Side-chain edits to a minibinder for a phage tail assembly protein

The starting design is a 72-residue minibinder that rests its second and third helices against a mostly helical patch of its target, a phage tail assembly protein from Alcaligenaceae (possibly one domain of it). All structures and binding outcomes here are computed predictions, and none has been measured.

Target sequence: MSDLDEDLFVSPEVIRRPVKLGDGKEREFHFRRYSGAVYSAHLAAAASRNPDVRETAIPHLVAASLCDEDGEPVLSVASACRLKPVVLAAFYTVVRELNEPRSEAAEKKA

Starting design: SPEAERLIEELRRVRRKYQRGPSYQAAVDALLAANDIAIEVRRVGTPEQLARLLREHGELMAEIERWDDASQ

Here is the predicted structure of the unmutated complex.
């Protein structure tokens, strides 16, 4: 089996980030990168004609990314849909940042 | 920085758009746009411009929190 295939898969790395919640409070949370399957579910929700379904698009990504220090999920999609808007936006800002390519290996290919 | 002044004005447009049609999705969209603007103002703006941006960003957050509380 070729070691070249590992770069094709989502890293299991758990990343700790401070997140500013309402009233200026800042708390530490753990995140991991979401899979292509999760991204596909996000796209399907975002493309829906139903506004209630479209509202679940970002919750899909947040629920898949937010985790405990061991990488285990701590928030369901349903619960993510119930987050206050300021909290959801704060979590999603981190999630979006983590899922953009920033690896030293990716930069070295250039 | 002229670019930072344009970004502050863009935040004001984001706020007006939200105010014309408050909803959960409008609130999330406004906050994400505001967060992106703040990142750029931090990069290209003076400390004074960043402070003005963050004050107006906080006003948007407060507006959304009031709307959210009223909607519950």
């Amino acid at each position: 089996m070729s070691d070249l295939d590992e770069d094709l898969f989502v890293s299991p790395e758990v990343i700790r980030r401070p997140v500013k919640l309402g009233d200026g409070k800042e708390r530490e949370f753990h995140f991991r990168r979401y899979s292509g399957a999760v991204y596909s579910a996000h796209l399907a929700a975002a493309a829906s004609r139903n506004p209630d379904v479209r509202e679940t698009a970002i919750p899909h990504l947040v629920a898949a990314s937010l985790c405990d220090e061991d990488g285990e999920p701590v928030l369901s999609v349903a619960s993510a849909c119930r987050l206050k808007p300021v909290v959801l936006a704060a979590f999603y800002t981190v999630v979006r940042e983590l899922n953009e390519p920033r690896s030293e290996a990716a930069e070295k290919k250039a | 920085s002229p670019e930072a002044e344009r970004l502050i004005e863009e935040l004001r447009r984001v706020r007006r758009k939200y105010q014309r049609g408050p909803s959960y999705q409008a609130a999330v969209d406004a906050l994400l746009a505001a967060n992106d603007i703040a990142i750029e103002v931090r990069r290209v703006g003076t400390p004074e411009q960043l402070a003005r941006l963050l004050r107006e960003h906080g006003e948007l957050m407060a507006e959304i929190e009031r709307w959210d509380d009223a909607s519950q």

The binder's Y24, A27, V28 and L31 on helix 2, with I64 and D68 on helix 3, gather around target P85. Farther along helix 2, binder L32 meets a hydrophobic patch, binder N35 hydrogen-bonds to target T93, and binder D36 forms a salt bridge with target R96. Every edit is to the binder, and each variant is built on and compared with the running best, initially the starting design.

1. Binder Y24 lies against target P85 and hydrogen-bonds to the backbone of target L83, while binder E65 grazes target G22, D23 and V86. Is Y24M/E65W likely to strengthen binding? No, it probably weakens it. The variant has no reliable modelled placement on the target. Methionine gives up the tyrosine's ring and hydroxyl, and tryptophan adds bulk at the rim of the site, so either could be responsible.

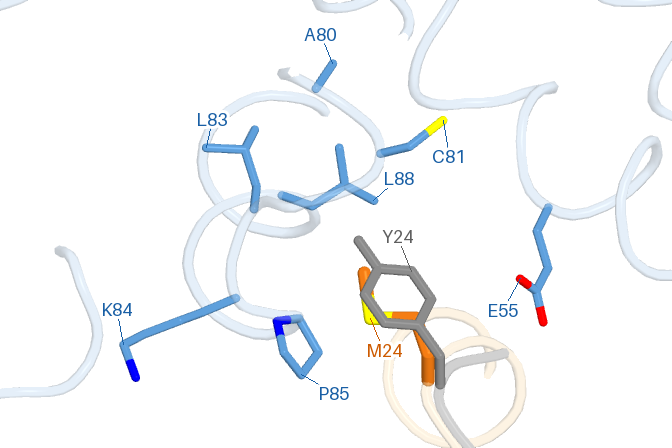
Y24M is shown near target L83, P85 and L88, with the old side chain gray, the new one orange and the target's residues blue. Each close-up shows one of several predicted models, with close polar atoms joined by dashes; some don't hold up in repeat predictions, and the text doesn't count them.

2. Binder A27 and D68 both rest on target P85, from different helices. What would you expect from A27L/D68E? Expect weaker binding. How this variant sits is uncertain. Both edits lengthen a side chain beside the same proline, so crowding is plausible, though their effects cannot be separated.

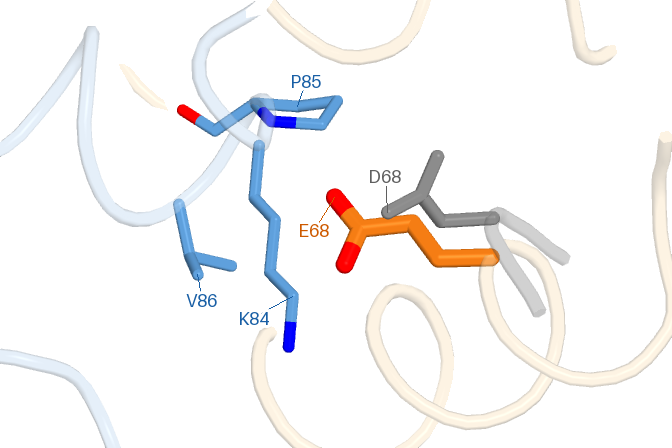
D68E is shown with target K84, P85 and V86.

3. Binder L32, on helix 2, nestles against target I58, A89 and Y92. With L32F, does the binder become less sticky? Yes, it is predicted to be less sticky, and no dependable bound arrangement emerges. Phenylalanine is hydrophobic too, which suggests that the trouble lies in the size or flat shape of its ring.

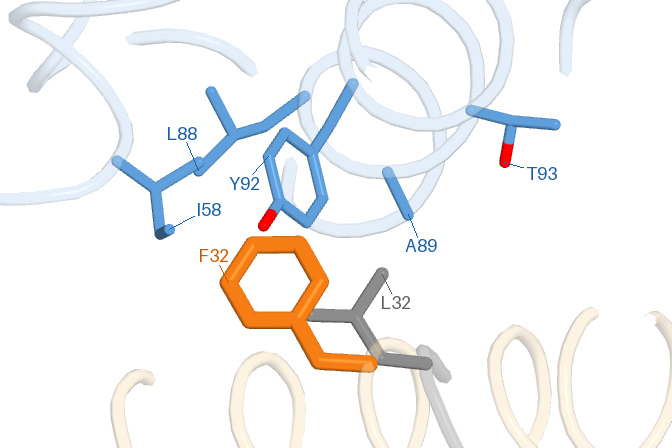
L32F is shown among target I58, A89 and Y92.

4. E65V puts valine on helix 3, where the glutamate skims target G22, D23 and V86. Is it true that this variant and the running best bind about equally? No, the variant is predicted to bind worse. Its contacts cannot be read with confidence. Valine branches close to the backbone and is less at home in a helix than glutamate, and this rim position may also prefer a polar group.

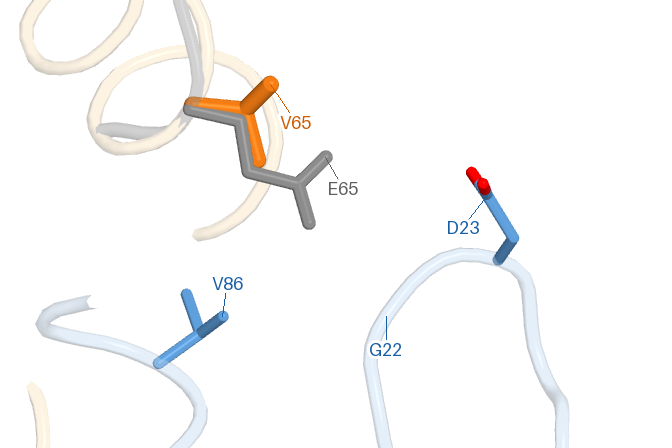
E65V is laid onto the earlier design's pose, beside target G22, D23 and V86.

5. Y24I/E65F replaces the binder tyrosine that touches target L83 and P85 and the glutamate that brushes target G22, D23 and V86. If the budget covers only variants that improve binding, does this one qualify? It doesn't; predicted binding goes down. No trustworthy pose is available to explain why. Isoleucine cannot supply the tyrosine's side-chain hydrogen bond, and position 65 again turns hydrophobic, so both edits are suspect.

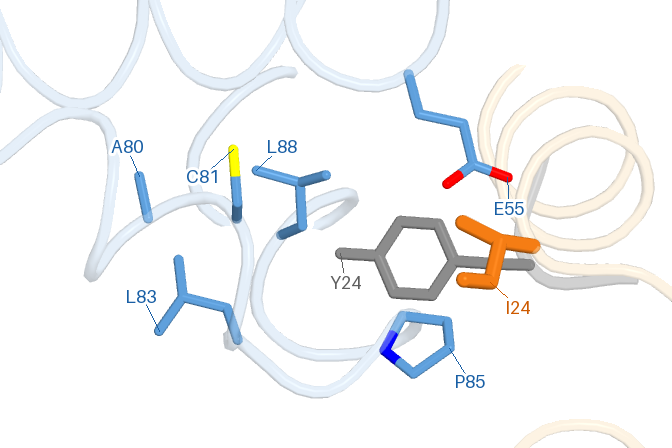
Y24I is laid onto the earlier design's pose, near target L83, P85 and L88.

6. On binder helix 3, E65 lightly touches target G22, D23 and V86, and D68 leans on target P85. What consequence does E65N/D68H have? Predicted binding becomes stronger, and both edits enter the running best. N65 keeps the same faint contacts, while H68 lies against target K84 as well as P85. Elsewhere, binder N35 settles against target T93, and binder M61 against target V86. Shedding negative charge near target D23 may help, as may the histidine ring's broader surface, but neither edit can be credited alone.

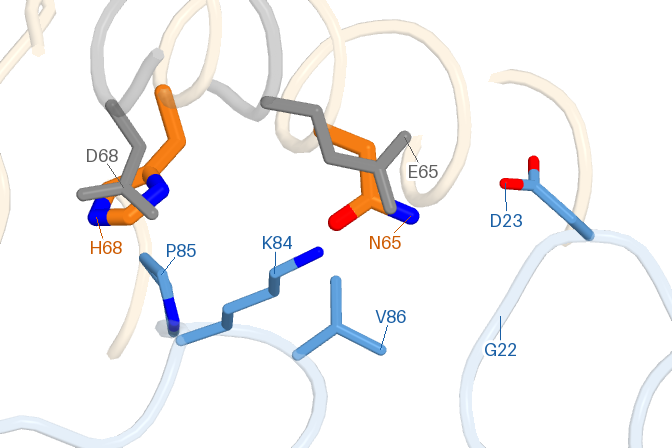
E65N/D68H is shown with target G22, D23, K84, P85 and V86.

7. The methyl group of binder A27 sits against target P85. Is A27G likely to strengthen binding? No, it probably weakens it. G27 hardly reaches the proline, and binder L31 loses its own contact with that residue. Glycine removes a small piece of hydrophobic surface and makes a helix more flexible, either of which could loosen the fit.

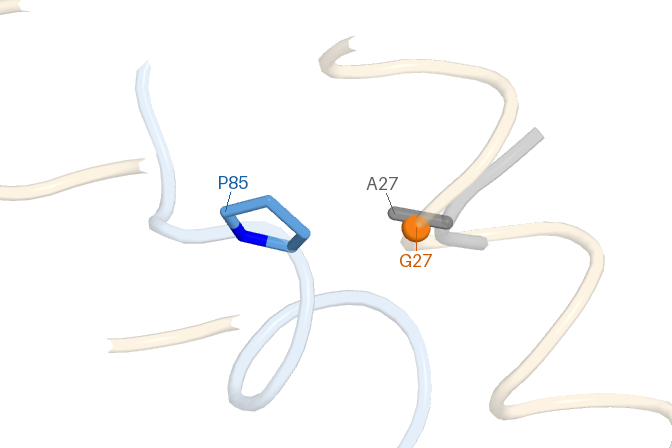
A27G is shown beside target P85.

8. Binder Y24 now lies against target P85 and L88 and keeps its hydrogen bond to the backbone of target L83. What would you expect from Y24R? Expect much weaker binding. The variant finds no convincing position on the target. Arginine can donate hydrogen bonds, but its flexible, charged side chain is probably a poor substitute for an aromatic ring against proline and leucine.

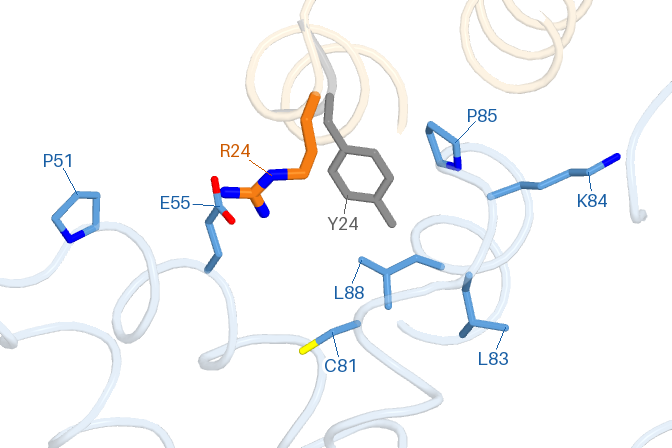
Y24R is laid onto the earlier design's pose, near target E55, L83, P85 and L88.

9. On binder helix 2, L31 contacts target P85, V86 and A89, while N35 touches and hydrogen-bonds to target T93. With L31Y/N35Y, does the binder become less sticky? Yes, far less sticky, according to the prediction. The bound geometry is unresolved. Large rings on successive helical turns may hold the surfaces apart, although one of them could account for the whole loss.

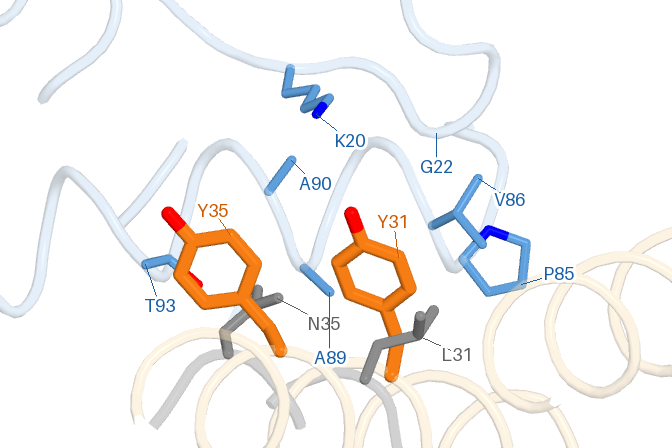
L31Y/N35Y is shown with target P85, V86, A89 and T93.

10. Q25T/I39D alters two fringe positions on helix 2, where Q25 just reaches target E55 and I39 just reaches target T93. Do this variant and the running best bind about equally? No, the variant is predicted to bind better, and both edits are carried forward. T25 still only grazes target E55, and D39 has no lasting target contact. Binder Y24 gains contact with target E55, while binder N35 loses both its packing and its hydrogen bond with target T93. The shorter threonine may leave the tyrosine room to settle, but these mixed changes do not clearly explain the gain.

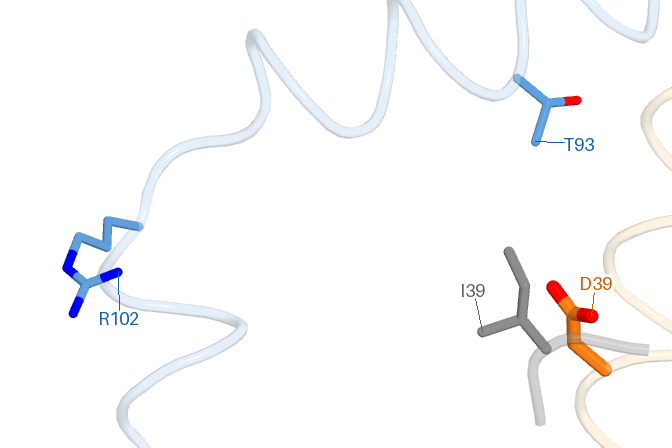
I39D is shown with target T93 and R102.

11. Binder A27 touches target P85, and binder L32 now rests on target A89 and Y92. Does A27M/L32F earn a place in a budget reserved for improvements? It doesn't; computed binding drops sharply, with no reliable placement. L32F is already unfavorable alone in the starting design. Methionine may also crowd the proline, but its share is unknown.

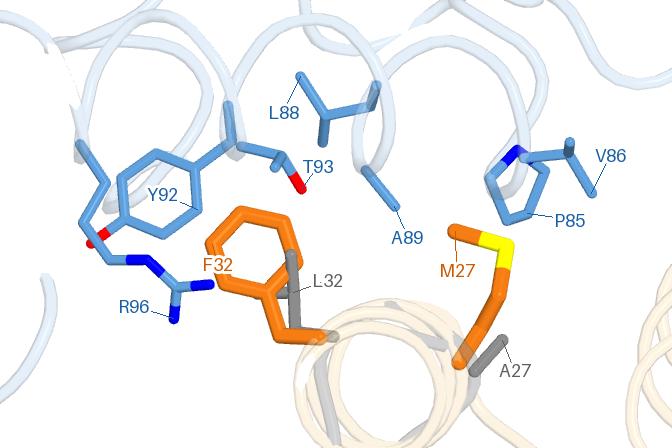
A27M/L32F is laid onto the earlier design's pose, with target P85, A89 and Y92.

12. L32Y puts a hydroxyl-bearing ring where the binder's leucine meets target A89 and Y92. What does that do to binding? Predicted binding becomes much weaker. The new contacts are too uncertain to describe. As with phenylalanine, a rigid ring seems to fit poorly, and the chance of an extra hydrogen bond does not appear to compensate.

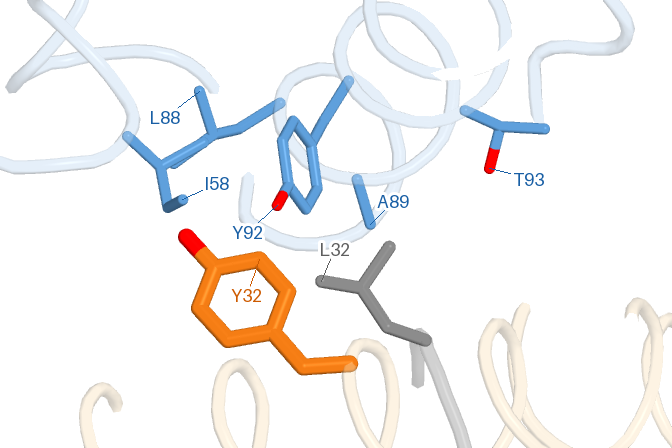
L32Y is shown among target I58, A89, Y92 and T93.

13. Binder Y24 contacts target E55, P85 and L88 and bonds to the backbone of target L83, while binder I64 meets target P85 from helix 3. Is Y24W/I64L likely to strengthen binding? No, it probably weakens it greatly, and the modelled complex is unreliable. Both edits look conservative, yet tryptophan is larger and lacks the hydroxyl, and leucine branches at a different point. Either could disturb a close fit around the proline.

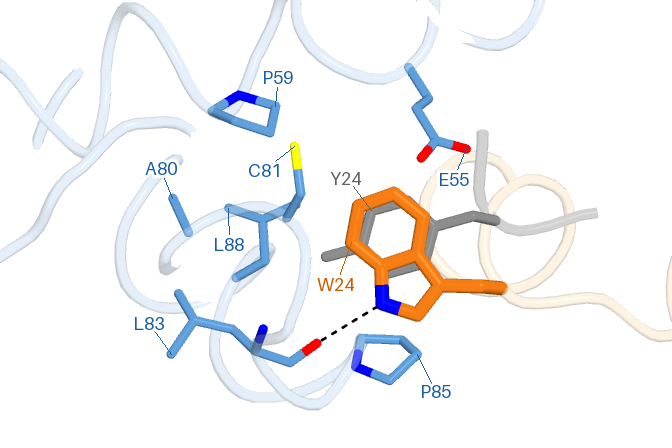
Y24W is shown with target E55, C81, L83, P85 and L88.

14. Binder T25 makes only glancing contact with target E55. What would you expect if T25Q restored the original glutamine? Expect weaker binding. Q25 brushes target R54 and E55, and binder V28 loses its contact with target L88. Because binder D39 stays in place, this variant isolates a predicted benefit of threonine, perhaps in letting neighboring residues sit closer to the target.

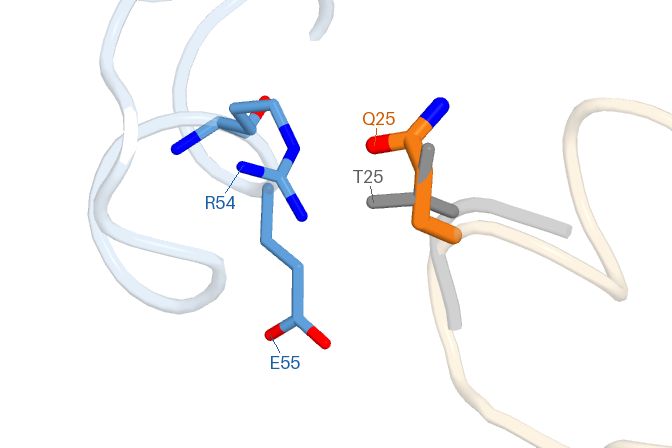
T25Q is shown beside target R54 and E55.

15. L32H places histidine where the binder's leucine lies against target A89 and Y92. Does the binder become less sticky? Yes, it is predicted to be far less sticky. No bound arrangement is credible enough to inspect. Histidine is smaller than the other rings tried here, but it is still flat and is more polar than leucine, which probably suits this hydrophobic patch poorly.

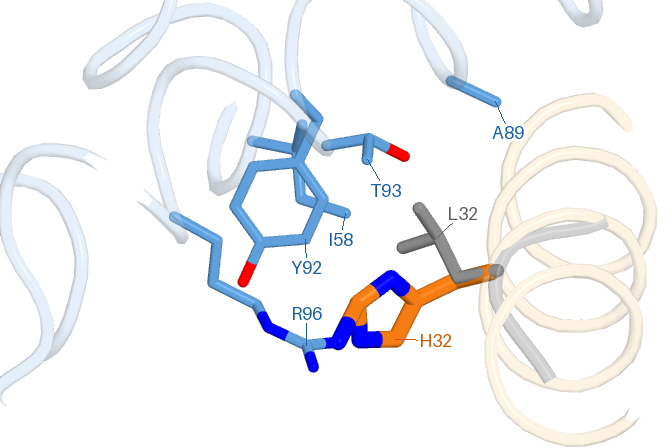
L32H is shown with target I58, A89, Y92 and R96.

16. E9R/D29A changes binder E9 on helix 1 and D29 on helix 2, neither of which consistently touches the target. Is it true that this variant and the running best bind about equally? True, their predicted binding is about the same, and the edits are not kept. Neither R9 nor A29 makes a stable target contact. Making the binder more positive at these positions appears to offer little.

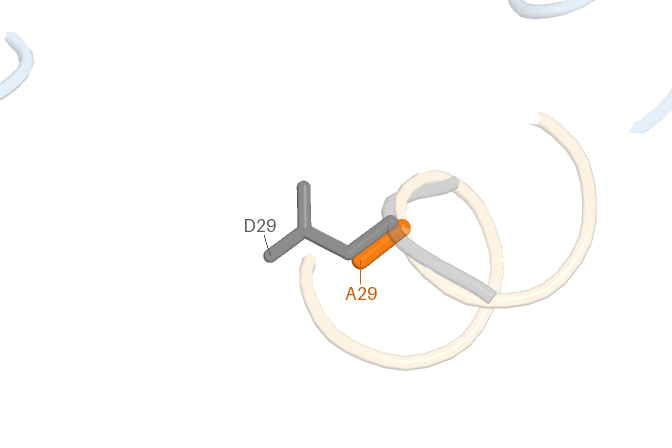
D29A is shown, with no target residue close enough to be drawn.

17. L32I swaps the binder leucine resting on target A89 and Y92 for its isomer. With funds only for stronger binders, does it qualify? It qualifies; predicted binding rises greatly, and the variant becomes the running best. I32 touches the same target residues. Binder L31 loses contact with target A89, and binder R42 comes near the similarly charged target K20, so the contacts do not explain the gain. Isoleucine, branching nearer the backbone, may match this surface better than leucine or any of the rings.

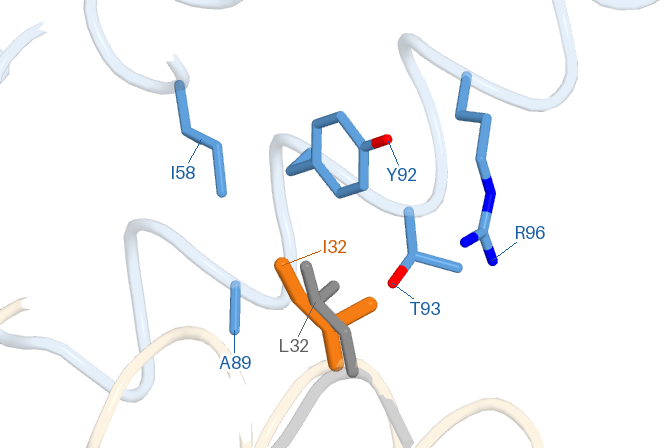
L32I is shown among target I58, A89, Y92 and T93.

18. On binder helix 3, N65 skims target V86 and H68 rests on target P85. What consequence does N65D/H68D have? Predicted binding becomes much weaker. D65 still skims target V86, but D68 only grazes target K84 and P85. Losing the ring's contact with the proline is a plausible cause, as is returning negative charge to a region near target D23. The paired edits leave the blame undivided.

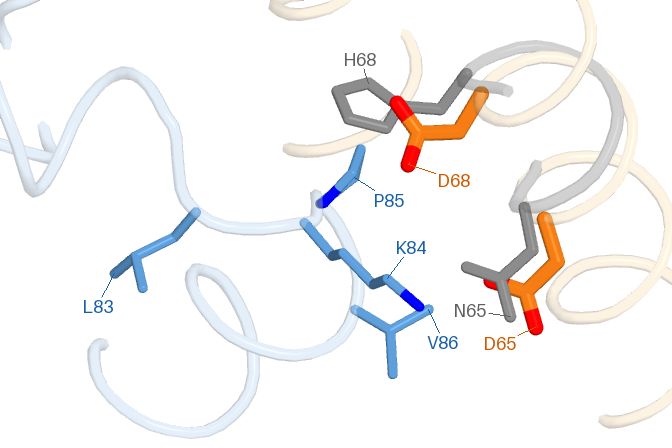
N65D/H68D is shown with target L83, K84, P85 and V86.

The best design overall is variant 17, which carries Q25T/L32I/I39D/E65N/D68H. It is predicted to bind far better than the starting design, and its interface is modelled with confidence.

Final design: SPEAERLIEELRRVRRKYQRGPSYTAAVDALIAANDIADEVRRVGTPEQLARLLREHGELMAEINRWHDASQ

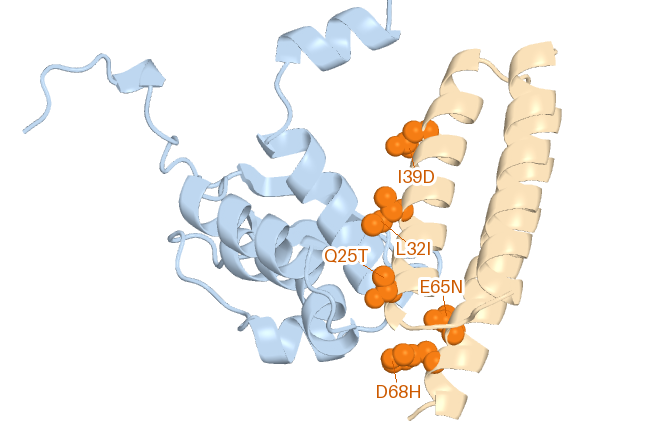
The whole final complex is shown with the target pale blue, the binder pale orange and the side chains that differ from the start as orange spheres.

What does this target want from a binder? The predictions favor a close, largely hydrophobic fit around target P85, supplied by binder Y24, A27, V28, L31, I64 and H68, with binder M61 alongside on target G22 and V86. Binder position 24 favors tyrosine, which in the final model lies against target E55, P85 and L88 and hydrogen-bonds to the backbones of target C81 and L83. Position 27 favors alanine: glycine fares worse, as do the paired variants with larger side chains there. Position 32 favors isoleucine against target A89 and Y92, and position 25 favors threonine over glutamine. Binder D36 keeps its salt bridge with target R96, though no variant tests its worth.

On binder helix 3, the predictions favor N65 and H68 together over acidic pairs. They argue against rings at position 32, replacing Y24, and tyrosines at both 31 and 35. Hydrophobic residues at position 65 also look unpromising, although only valine is tested alone.